Learning what a binder needs against a polyketide cyclase/dehydrase from Actinomycetota

Target: MTERIEVQRTIAAAAPDVFAVLCDPQGHVAIDSSGMLQSAEGDPVGGVGDQFVVHMDREALNDFPEFGKYDVTVDITEFERDRLIAWTVLGKIQPPIGHVYGYRLEPTEDGSATVVTSFYDWSNIDPKWREAGIFPILSEGALRATLGILDRTVRRGYPRG

Starting design, a 78-residue minibinder: SRRRRFKRGLREIIEELADDPPFRNAVRDARRLLEHFDDDLSYDFIRFFFFALLERAPNEEAFDAVAEFWREYRRDLR

A model of the two together, with the target as the first chain:
Amino acid sequence: MTERIEVQRTIAAAAPDVFAVLCDPQGHVAIDSSGMLQSAEGDPVGGVGDQFVVHMDREALNDFPEFGKYDVTVDITEFERDRLIAWTVLGKIQPPIGHVYGYRLEPTEDGSATVVTSFYDWSNIDPKWREAGIFPILSEGALRATLGILDRTVRRGYPRG
Amino acid sequence: SRRRRFKRGLREIIEELADDPPFRNAVRDARRLLEHFDDDLSYDFIRFFFFALLERAPNEEAFDAVAEFWREYRRDLR
């Protein structure tokens, strides 16, 4: 049993166009299916170790409004231009969870479309979090929803700032 | 009962570990939710509430207490 979830969608766009959304902090806000990502700050990422900040809002979810607004840092941990981007999330939580989100892109033969794999990996989470037994904290359905929004976003555009 | 032990544990967290008003209120809300909707709530919904509490725990003792209650509660759902 692997501690990893993957879902796929073929998007009718070239890999560089899909990847550009995923490198852009505003792109992540645009494709977010949860409603928690309200805005972001930072330049488009270009490699491992690049970071950007996402402004989260728990009040918008209407579940635990007392937690309010808070920031997390997206820390890029894997990067291959137009092929792979993965990150972990850093916030106030100590120890950091260590779960990984990412996308792998495979262009079709003629390059007119891209097979996009969205993944969530909790195989290397901190032992304290592992002992809590609360993972995974995302479902295949959540990943599919974000992929569907990515597809529309690549084709329709989004606010960049 | 399991529900009674669970409610007592959450009360102890509120009284001993809730120096942080947002965390104390979240624990209180979680207790009220589980008390009123326990039989009607899905496993994933309850899990997300416990995850939110773990994310916001102000210290290691609060984290451990919430994690232990989640593990006990999880066993009760099966």

Everything below, structures and outcomes alike, is computed: the verdicts on binding are predictions from a model's own scoring of the interface, and nothing has been measured.

1. The working design is, for now, the starting design. Take Ala26, on the binder's second helix. Is Ala26 to Val harmful or helpful to the complex with the target? Neither, by prediction; it is roughly neutral, and the working design stays as it is. Ala26 rests against the target's Phe67, and Val26 loses that steady contact. Around it, the binder's Phe49 picks up Phe67 and its Arg32 reaches Glu66, while Asn25 lets go of Glu66. These small gains and losses may simply cancel.

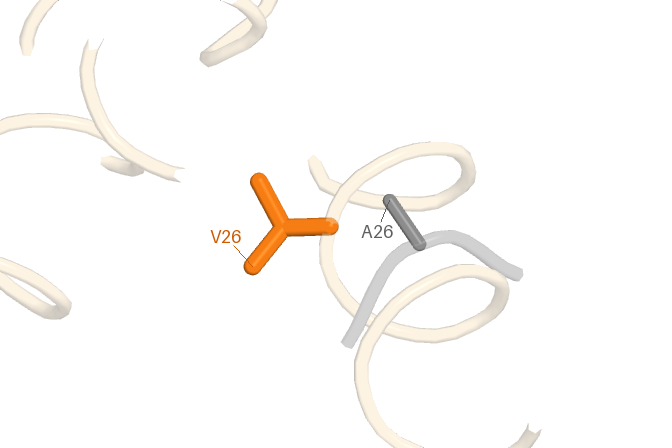
Ala26 to Val, with the old side chain gray, the new one orange and the target blue; the old binder is laid onto the new pose, and no target residue is close enough to be drawn. Only one of the repeated predictions is pictured each time, with dashes for its possible hydrogen bonds; the text counts only contacts that most of the models share.

2. Now three substitutions together: Asn25 to Glu and Ala30 to Met on helix 2, and Leu54 to Ile on helix 3. Would this variant bind the target weaker than the working design, or stronger? Much weaker, the model expects, so none is kept. In the working design Asn25 touches the target's Glu66, Ala30 touches Phe64, and Leu54 sits against Trp129 and Ile134. The variant's pose is too uncertain to read new contacts from. Glu25 would bring negative charge towards Glu66, which may hurt, but the trial cannot separate the three.

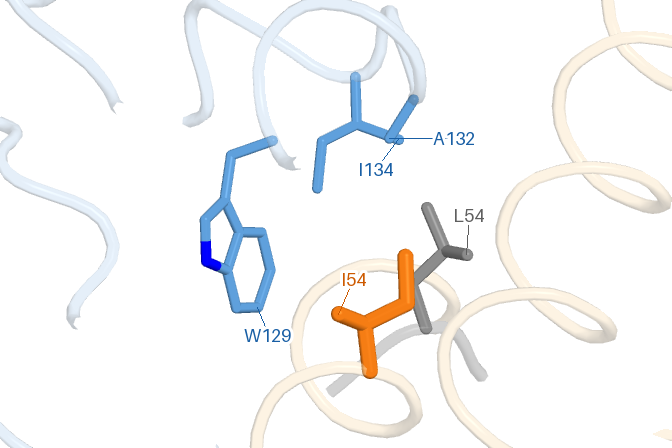
Leu54 to Ile, beside the target's Trp129, Ala132 and Ile134.

3. Glu55 lies within helix 3, against the target's Ile93. Any binding penalty from Glu55 to Pro? Yes, a large one is predicted, and the working design stands. The model settles on no pose it trusts, so there is no new contact to compare. The likely reason lies in the binder itself: proline fits poorly inside a helix, and this helix carries much of the interface.

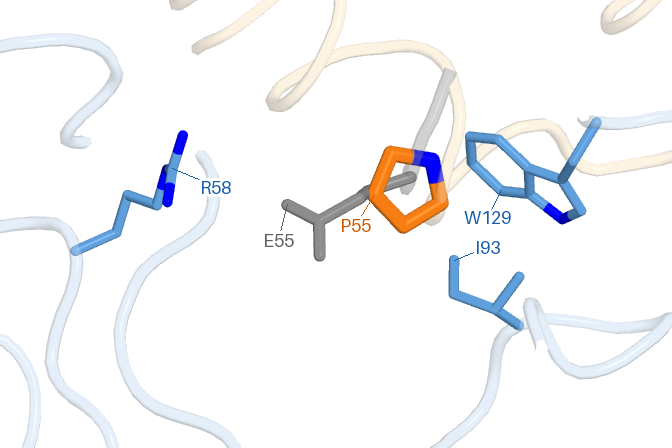
Glu55 to Pro, with the variant laid onto the earlier design's pose, near the target's Arg58, Ile93 and Trp129.

4. Next, Ala30 to Arg on helix 2, with Phe49 to Val and Ala52 to Leu on helix 3. Is the set harmful or helpful to the complex with the target? Harmful, and severely so, by prediction; nothing is carried forward. All three original residues touch the target's Phe64, with Phe49 also meeting Asp63 and Ala52 meeting Phe67. The variant has no reliable pose. Valine offers Phe64 less surface than phenylalanine does, which may contribute, but the blame cannot be divided.

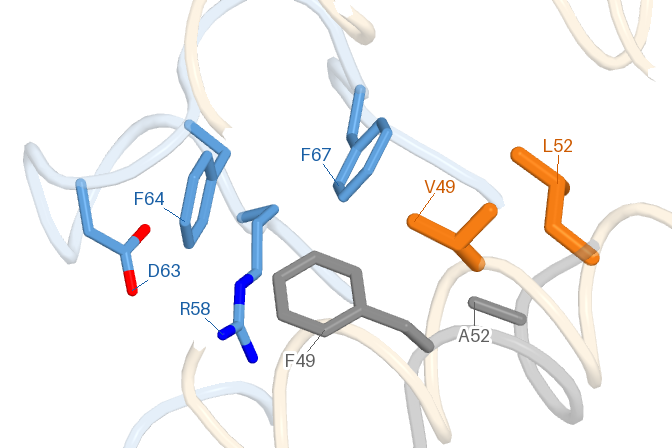
Phe49 to Val and Ala52 to Leu, around the target's Arg58, Asp63, Phe64 and Phe67.

5. Arg56, on helix 3, lies against the target's Phe67. Would the Arg56 to Leu variant bind the target weaker than the working design, or stronger? Probably neither; the two are predicted to be roughly equal, and the substitution is not adopted. Leu56 keeps the contact with Phe67, and the binder's Asp29 now touches Glu66. Either side chain seems able to cover Phe67, one with the carbon part of its chain and the other with a wholly greasy one.

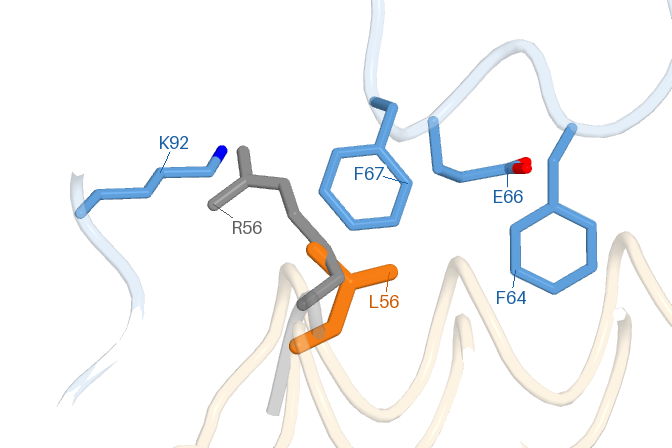
Arg56 to Leu, near the target's Phe64, Glu66, Phe67 and Lys92.

6. The same Arg56 to Leu returns, now with Ala52 to Asn on helix 3 and Arg74 to Lys on helix 4. Any binding penalty from the three together? None; the model predicts a gain, and all three join the working design. Asn52 still rests on the target's Phe64 and Phe67, Leu56 still on Phe67, and Lys74 keeps a hydrogen bond to the backbone of Gly133. Glu55 newly reaches Phe67 and Trp129. Since Arg56 to Leu alone made little difference, the gain probably needs one or both of its partners, though the contacts do not say which.

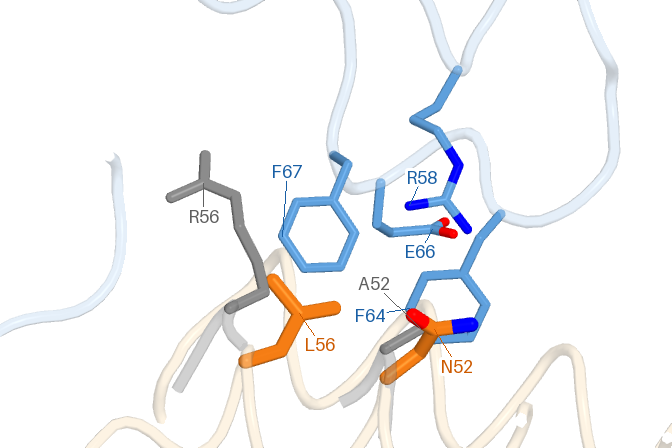
Ala52 to Asn and Arg56 to Leu, near the target's Arg58, Phe64, Glu66 and Phe67.

7. Phe51 sits on helix 3 among the target's Ile97, Trp129, Ile134 and Ile137. Is Phe51 to Ile harmful or helpful to the complex with the target? Harmful, by a wide predicted margin, so Phe51 stays. The model no longer offers a pose it trusts. With only one substitution made, the loss belongs to this position. Isoleucine is greasy too, but it is smaller and has no aromatic ring, so it probably fills this pocket less well.

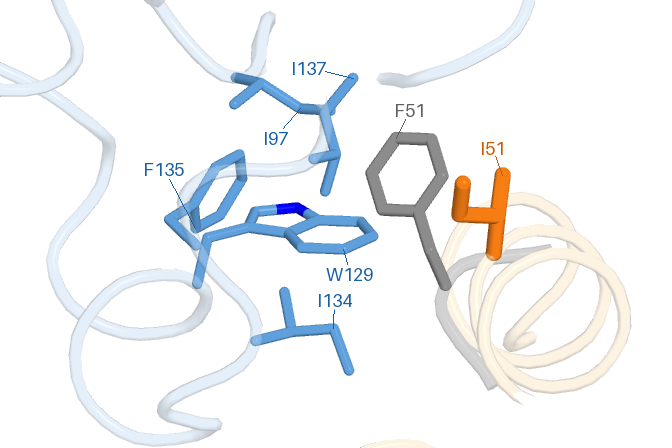
Phe51 to Ile, with the variant laid onto the earlier design's pose, among the target's Ile97, Trp129, Ile134, Phe135 and Ile137.

8. Three more: Asp29 to Ala on helix 2, Glu55 to Leu on helix 3, and Glu61 to Arg on helix 4. Would this variant bind the target weaker than the working design, or stronger? Stronger, the model predicts, and all three are carried forward. Asp29 had placed its negative charge close to the target's Glu66. Ala29 rests on Glu66 and Phe67 instead, and the binder's Arg32 forms a salt bridge with Glu66. Removing that repulsion is a plausible reason. Leu55 keeps Ile93 but gives up Phe67 and Trp129, and residue 61 has no steady contact before or after.

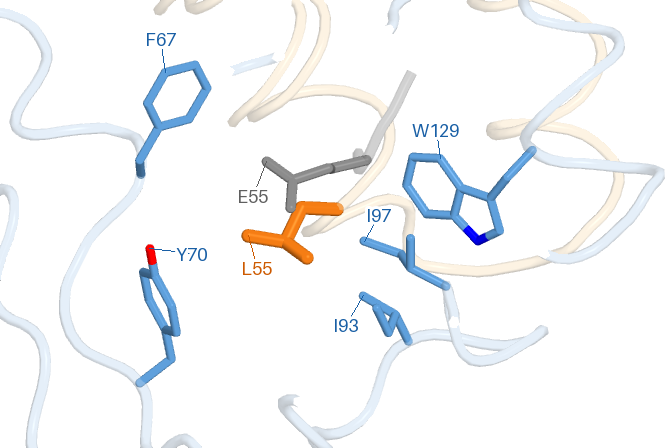
Glu55 to Leu, near the target's Phe67, Tyr70, Ile93, Ile97 and Trp129.

9. Any binding penalty from Leu33 to Ser on helix 2, made with Phe49 to Leu and Leu55 to Ile on helix 3? Yes, a clear one is predicted, and the working design is unchanged. Leu33 touches the target's Phe64, and Ser33 does not. Leu49 keeps Phe64 but loses Phe67, while Ile55 holds on to Ile93. Less greasy surface against the two phenylalanines may explain the loss, though the trial does not isolate any one change.

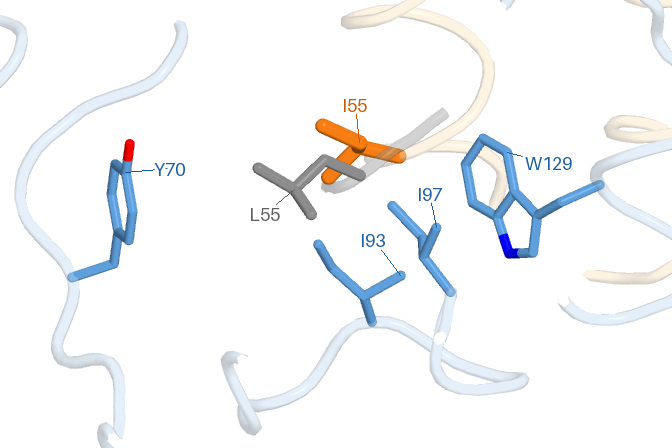
Leu55 to Ile, near the target's Tyr70, Ile93, Ile97 and Trp129.

10. Consider Leu53 to Phe on helix 3, with Phe63 to Ile and Ala67 to Val on helix 4. Is the set harmful or helpful to the complex with the target? Harmful, the model predicts, and it is set aside. Phe63 lies on the target's Lys128 and Trp129; Ile63 keeps Lys128 but trades Trp129 for Ala132. Val67 moves from Ala132 to Glu131, and residue 53 has no steady contact either way. Phe51 also loses Trp129 and Phe135. Weaker cover over Trp129 is a possible cause, shared among the three.

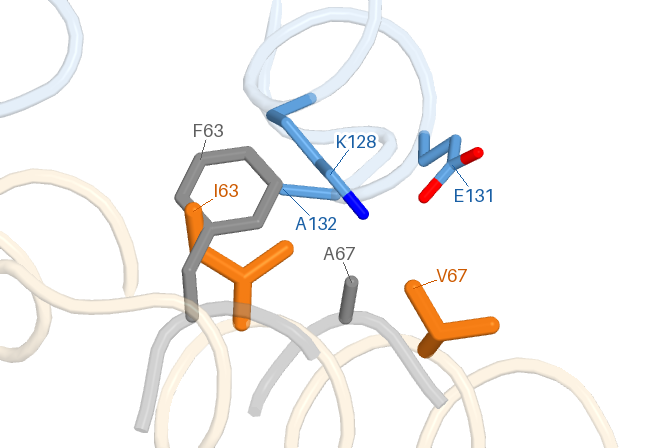
Phe63 to Ile and Ala67 to Val, with the old binder laid onto the new pose, near the target's Lys128, Glu131 and Ala132.

11. Ala29 now rests on the target's Glu66 and Phe67. Would the Ala29 to His variant bind the target weaker than the working design, or stronger? Weaker, by prediction, so Ala29 remains. His29 only grazes Glu66 and misses Phe67, and the salt bridge between the binder's Arg32 and Glu66 disappears. Ala26 gains touches on Phe64 and Glu66, apparently too little to compensate. The larger side chain probably crowds a place that suits a small one.

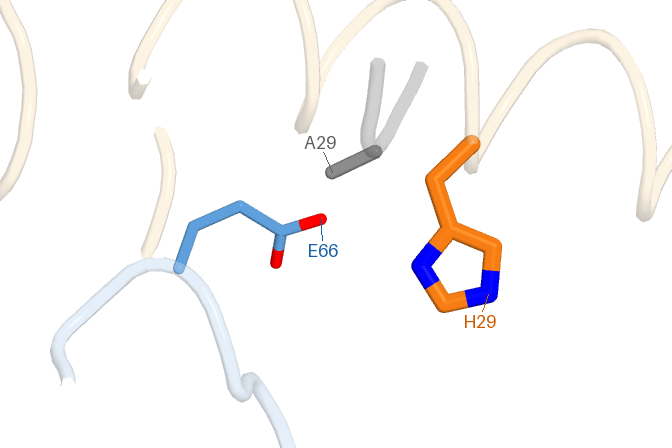
Ala29 to His, with the old binder laid onto the new pose, beside the target's Glu66.

12. Any binding penalty from Asn25 to Asp on helix 2, Phe50 to Trp on helix 3 and Phe63 to Ile on helix 4, made together? Yes, a heavy one is predicted, and none is kept. Asn25 and Phe50 have only slight contact, with the target's Glu66 and Ile134 respectively, while Phe63 lies firmly on Lys128 and Trp129. No dependable pose emerges for the variant. Asp25 would set negative charge near Glu66, a possible contributor, but the contacts cannot settle it.

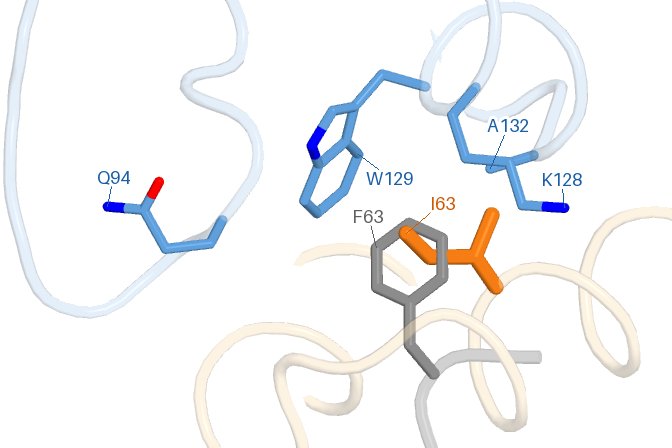
Phe63 to Ile, near the target's Gln94, Lys128, Trp129 and Ala132.

13. Next come Ala29 to Glu on helix 2, with Asn52 to Ala and Leu56 to Arg on helix 3. Is the set harmful or helpful to the complex with the target? Harmful, with a large predicted loss; the working design holds. Glu29 still touches the target's Glu66 but loses Phe67, and Arg32 loses its salt bridge with Glu66. Ala52 keeps Phe67 but not Asn52's hydrogen bond to the target's Arg58. Arg56 even gains a hydrogen bond to the backbone of Phe67. Like charges at Glu29 and Glu66 are a likely part of the trouble, not a proven whole.

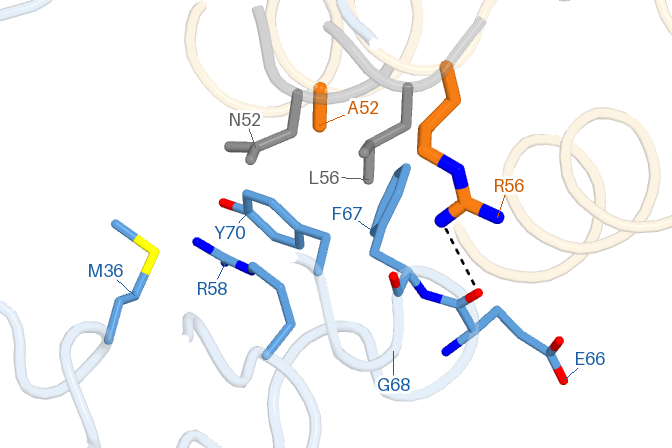
Asn52 to Ala and Leu56 to Arg, near the target's Arg58, Glu66, Phe67 and Tyr70.

14. Would a variant with Lys7 to Arg on helix 1, and Asn25 to Arg and Leu33 to Phe on helix 2, bind the target weaker than the working design, or stronger? Far weaker, the model predicts, and it is dropped. Residue 7 has no steady contact in either version, residue 25 merely brushes the target's Glu66 in both, and Phe33 stays on Phe64. The binder's Glu60 does lose its salt bridge with Lys128, but the contacts do not clearly explain so large a drop.

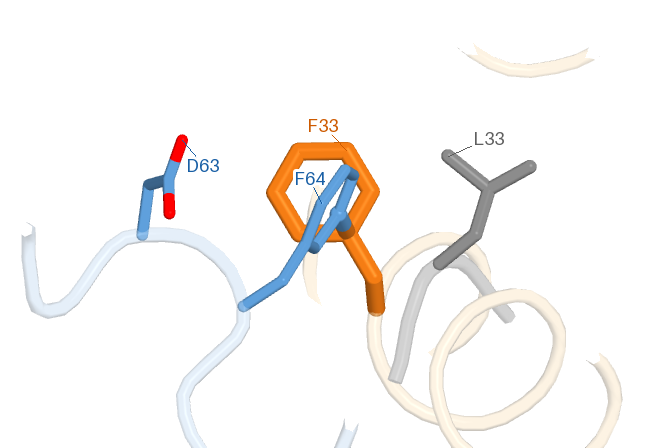
Leu33 to Phe, with the old binder laid onto the new pose, near the target's Asp63 and Phe64.

15. Asn25, on helix 2, has only a faint contact with the target's Glu66. Any binding penalty from Asn25 to Ala? None; a gain is predicted, and Ala25 enters the working design. The contact with Glu66 stays just as faint, while the binder's Phe48 now rests on Ile137. Perhaps little is lost because the polar side chain had no firm partner, but the contacts only hint at why the design improves.

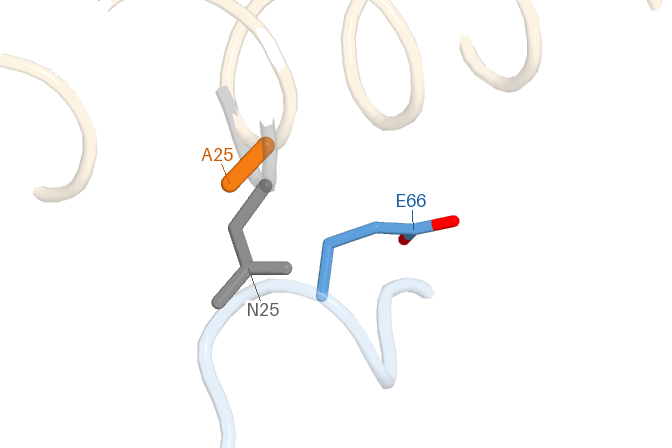
Asn25 to Ala, beside the target's Glu66.

16. Take Glu35 to Arg on helix 2, Phe50 to Val on helix 3 and Ala62 to Val on helix 4. Is the set harmful or helpful to the complex with the target? Harmful, and strongly so by prediction; nothing is kept. Val50 actually rests more firmly on the target's Ile134 than Phe50 did, and residues 35 and 62 have no steady contact before or after. Elsewhere, Arg32 and Leu33 both lose Phe64, and Arg47 loses Pro136. Those losses fit the result, but which substitution causes them is unclear.

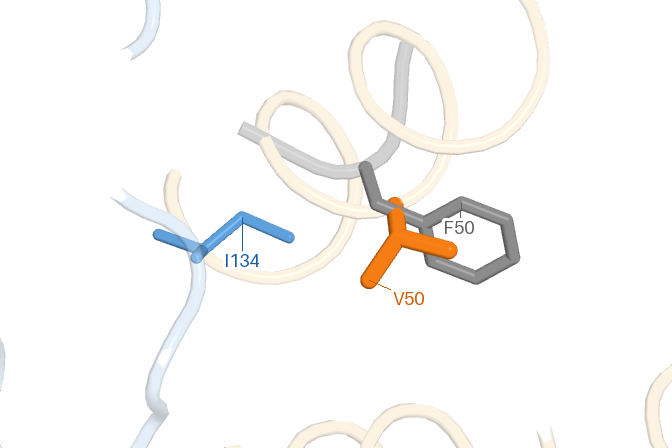
Phe50 to Val, beside the target's Ile134.

17. Would Phe45 to Ser and Asn52 to Gly on helix 3, with Glu60 to Asp on helix 4, make a variant that binds the target weaker than the working design, or stronger? Much weaker, the model expects, so all three are left out. Phe45 rests on the target's Phe64; Ser45 instead hydrogen-bonds to Asp63, and through its own backbone to Arg58. Gly52 scarcely meets Phe67, and Asp60 still touches Lys128 but loses the salt bridge. New polar bonds probably do not repay the lost greasy contact and charge pairing.

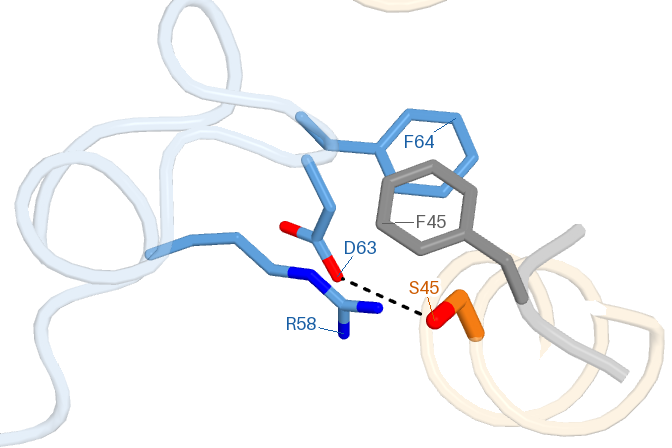
Phe45 to Ser, with the old binder laid onto the new pose, near the target's Arg58, Asp63 and Phe64.

18. Any binding penalty from Phe51 to Leu and Asn52 to Met on helix 3, together with Glu60 to Trp on helix 4? Yes, a large one is predicted, and the working design is unchanged. Phe51 meets the target's Ile97, Trp129, Ile134, Phe135 and Ile137; Asn52 meets Phe67; Glu60 pairs with Lys128. The variant gives no trustworthy pose. Trp60 cannot supply the negative charge that pairs with Lys128, and Leu51 lacks an aromatic ring, so either could contribute.

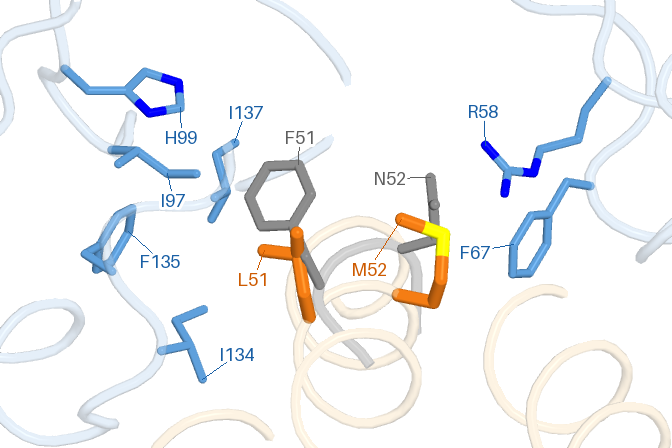
Phe51 to Leu and Asn52 to Met, near the target's Phe67, Ile97, Ile134, Phe135 and Ile137.

The overall best is therefore the working design that took in Ala25, on top of Ala29, Asn52, Leu55, Leu56, Arg61 and Lys74. It is predicted to be far better than the starting design.

Final design: SRRRRFKRGLREIIEELADDPPFRAAVRAARRLLEHFDDDLSYDFIRFFFFNLLLLAPNERAFDAVAEFWREYKRDLR

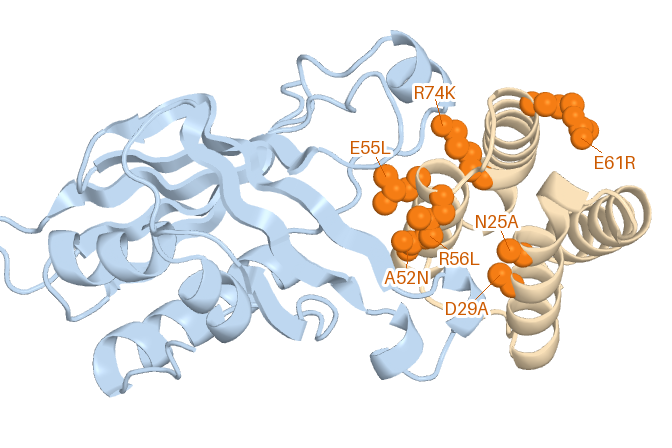
The whole final complex, with the target pale blue, the binder pale orange, and the side chains that differ from the start shown as orange spheres.

What does this target want from a binder? The predictions favor a greasy helix 3 above all. Phe51 is the clearest case: isoleucine alone is costly there, and leucine fares badly in company. It fills a pocket lined by the target's Ile97, Trp129, Ile134, Phe135 and Ile137. Phe45, Phe49 and Leu33 cover the target's Phe64, and Phe63 covers Trp129; every replacement tried at these positions sits in a losing group, so keeping them is sensible but not separately proven. Position 55 should not be proline, while leucine there belongs to a winning group. At position 56, leucine and arginine look interchangeable in the starting design.

Near the target's Glu66, the predictions favor small, uncharged residues: alanine at 25 and 29, with Arg32 free to form its salt bridge. Histidine at 29 is costly by itself, and negative charge at either position appears only in losing groups or in the weaker starting design. Asn52 looks worth keeping, with the same doubt about grouped trials.

On helix 4, negative charge at Glu60 and Asp64 suits the target's Lys128, while Trp70, Arg71 and Lys74 hydrogen-bond to the backbone of Glu131 or Gly133. Of these five, only 60 and 74 were varied, so the others rest on contacts alone. What to avoid, then, is a helix breaker in helix 3, a smaller side chain in place of Phe51, and bulk or negative charge beside Glu66.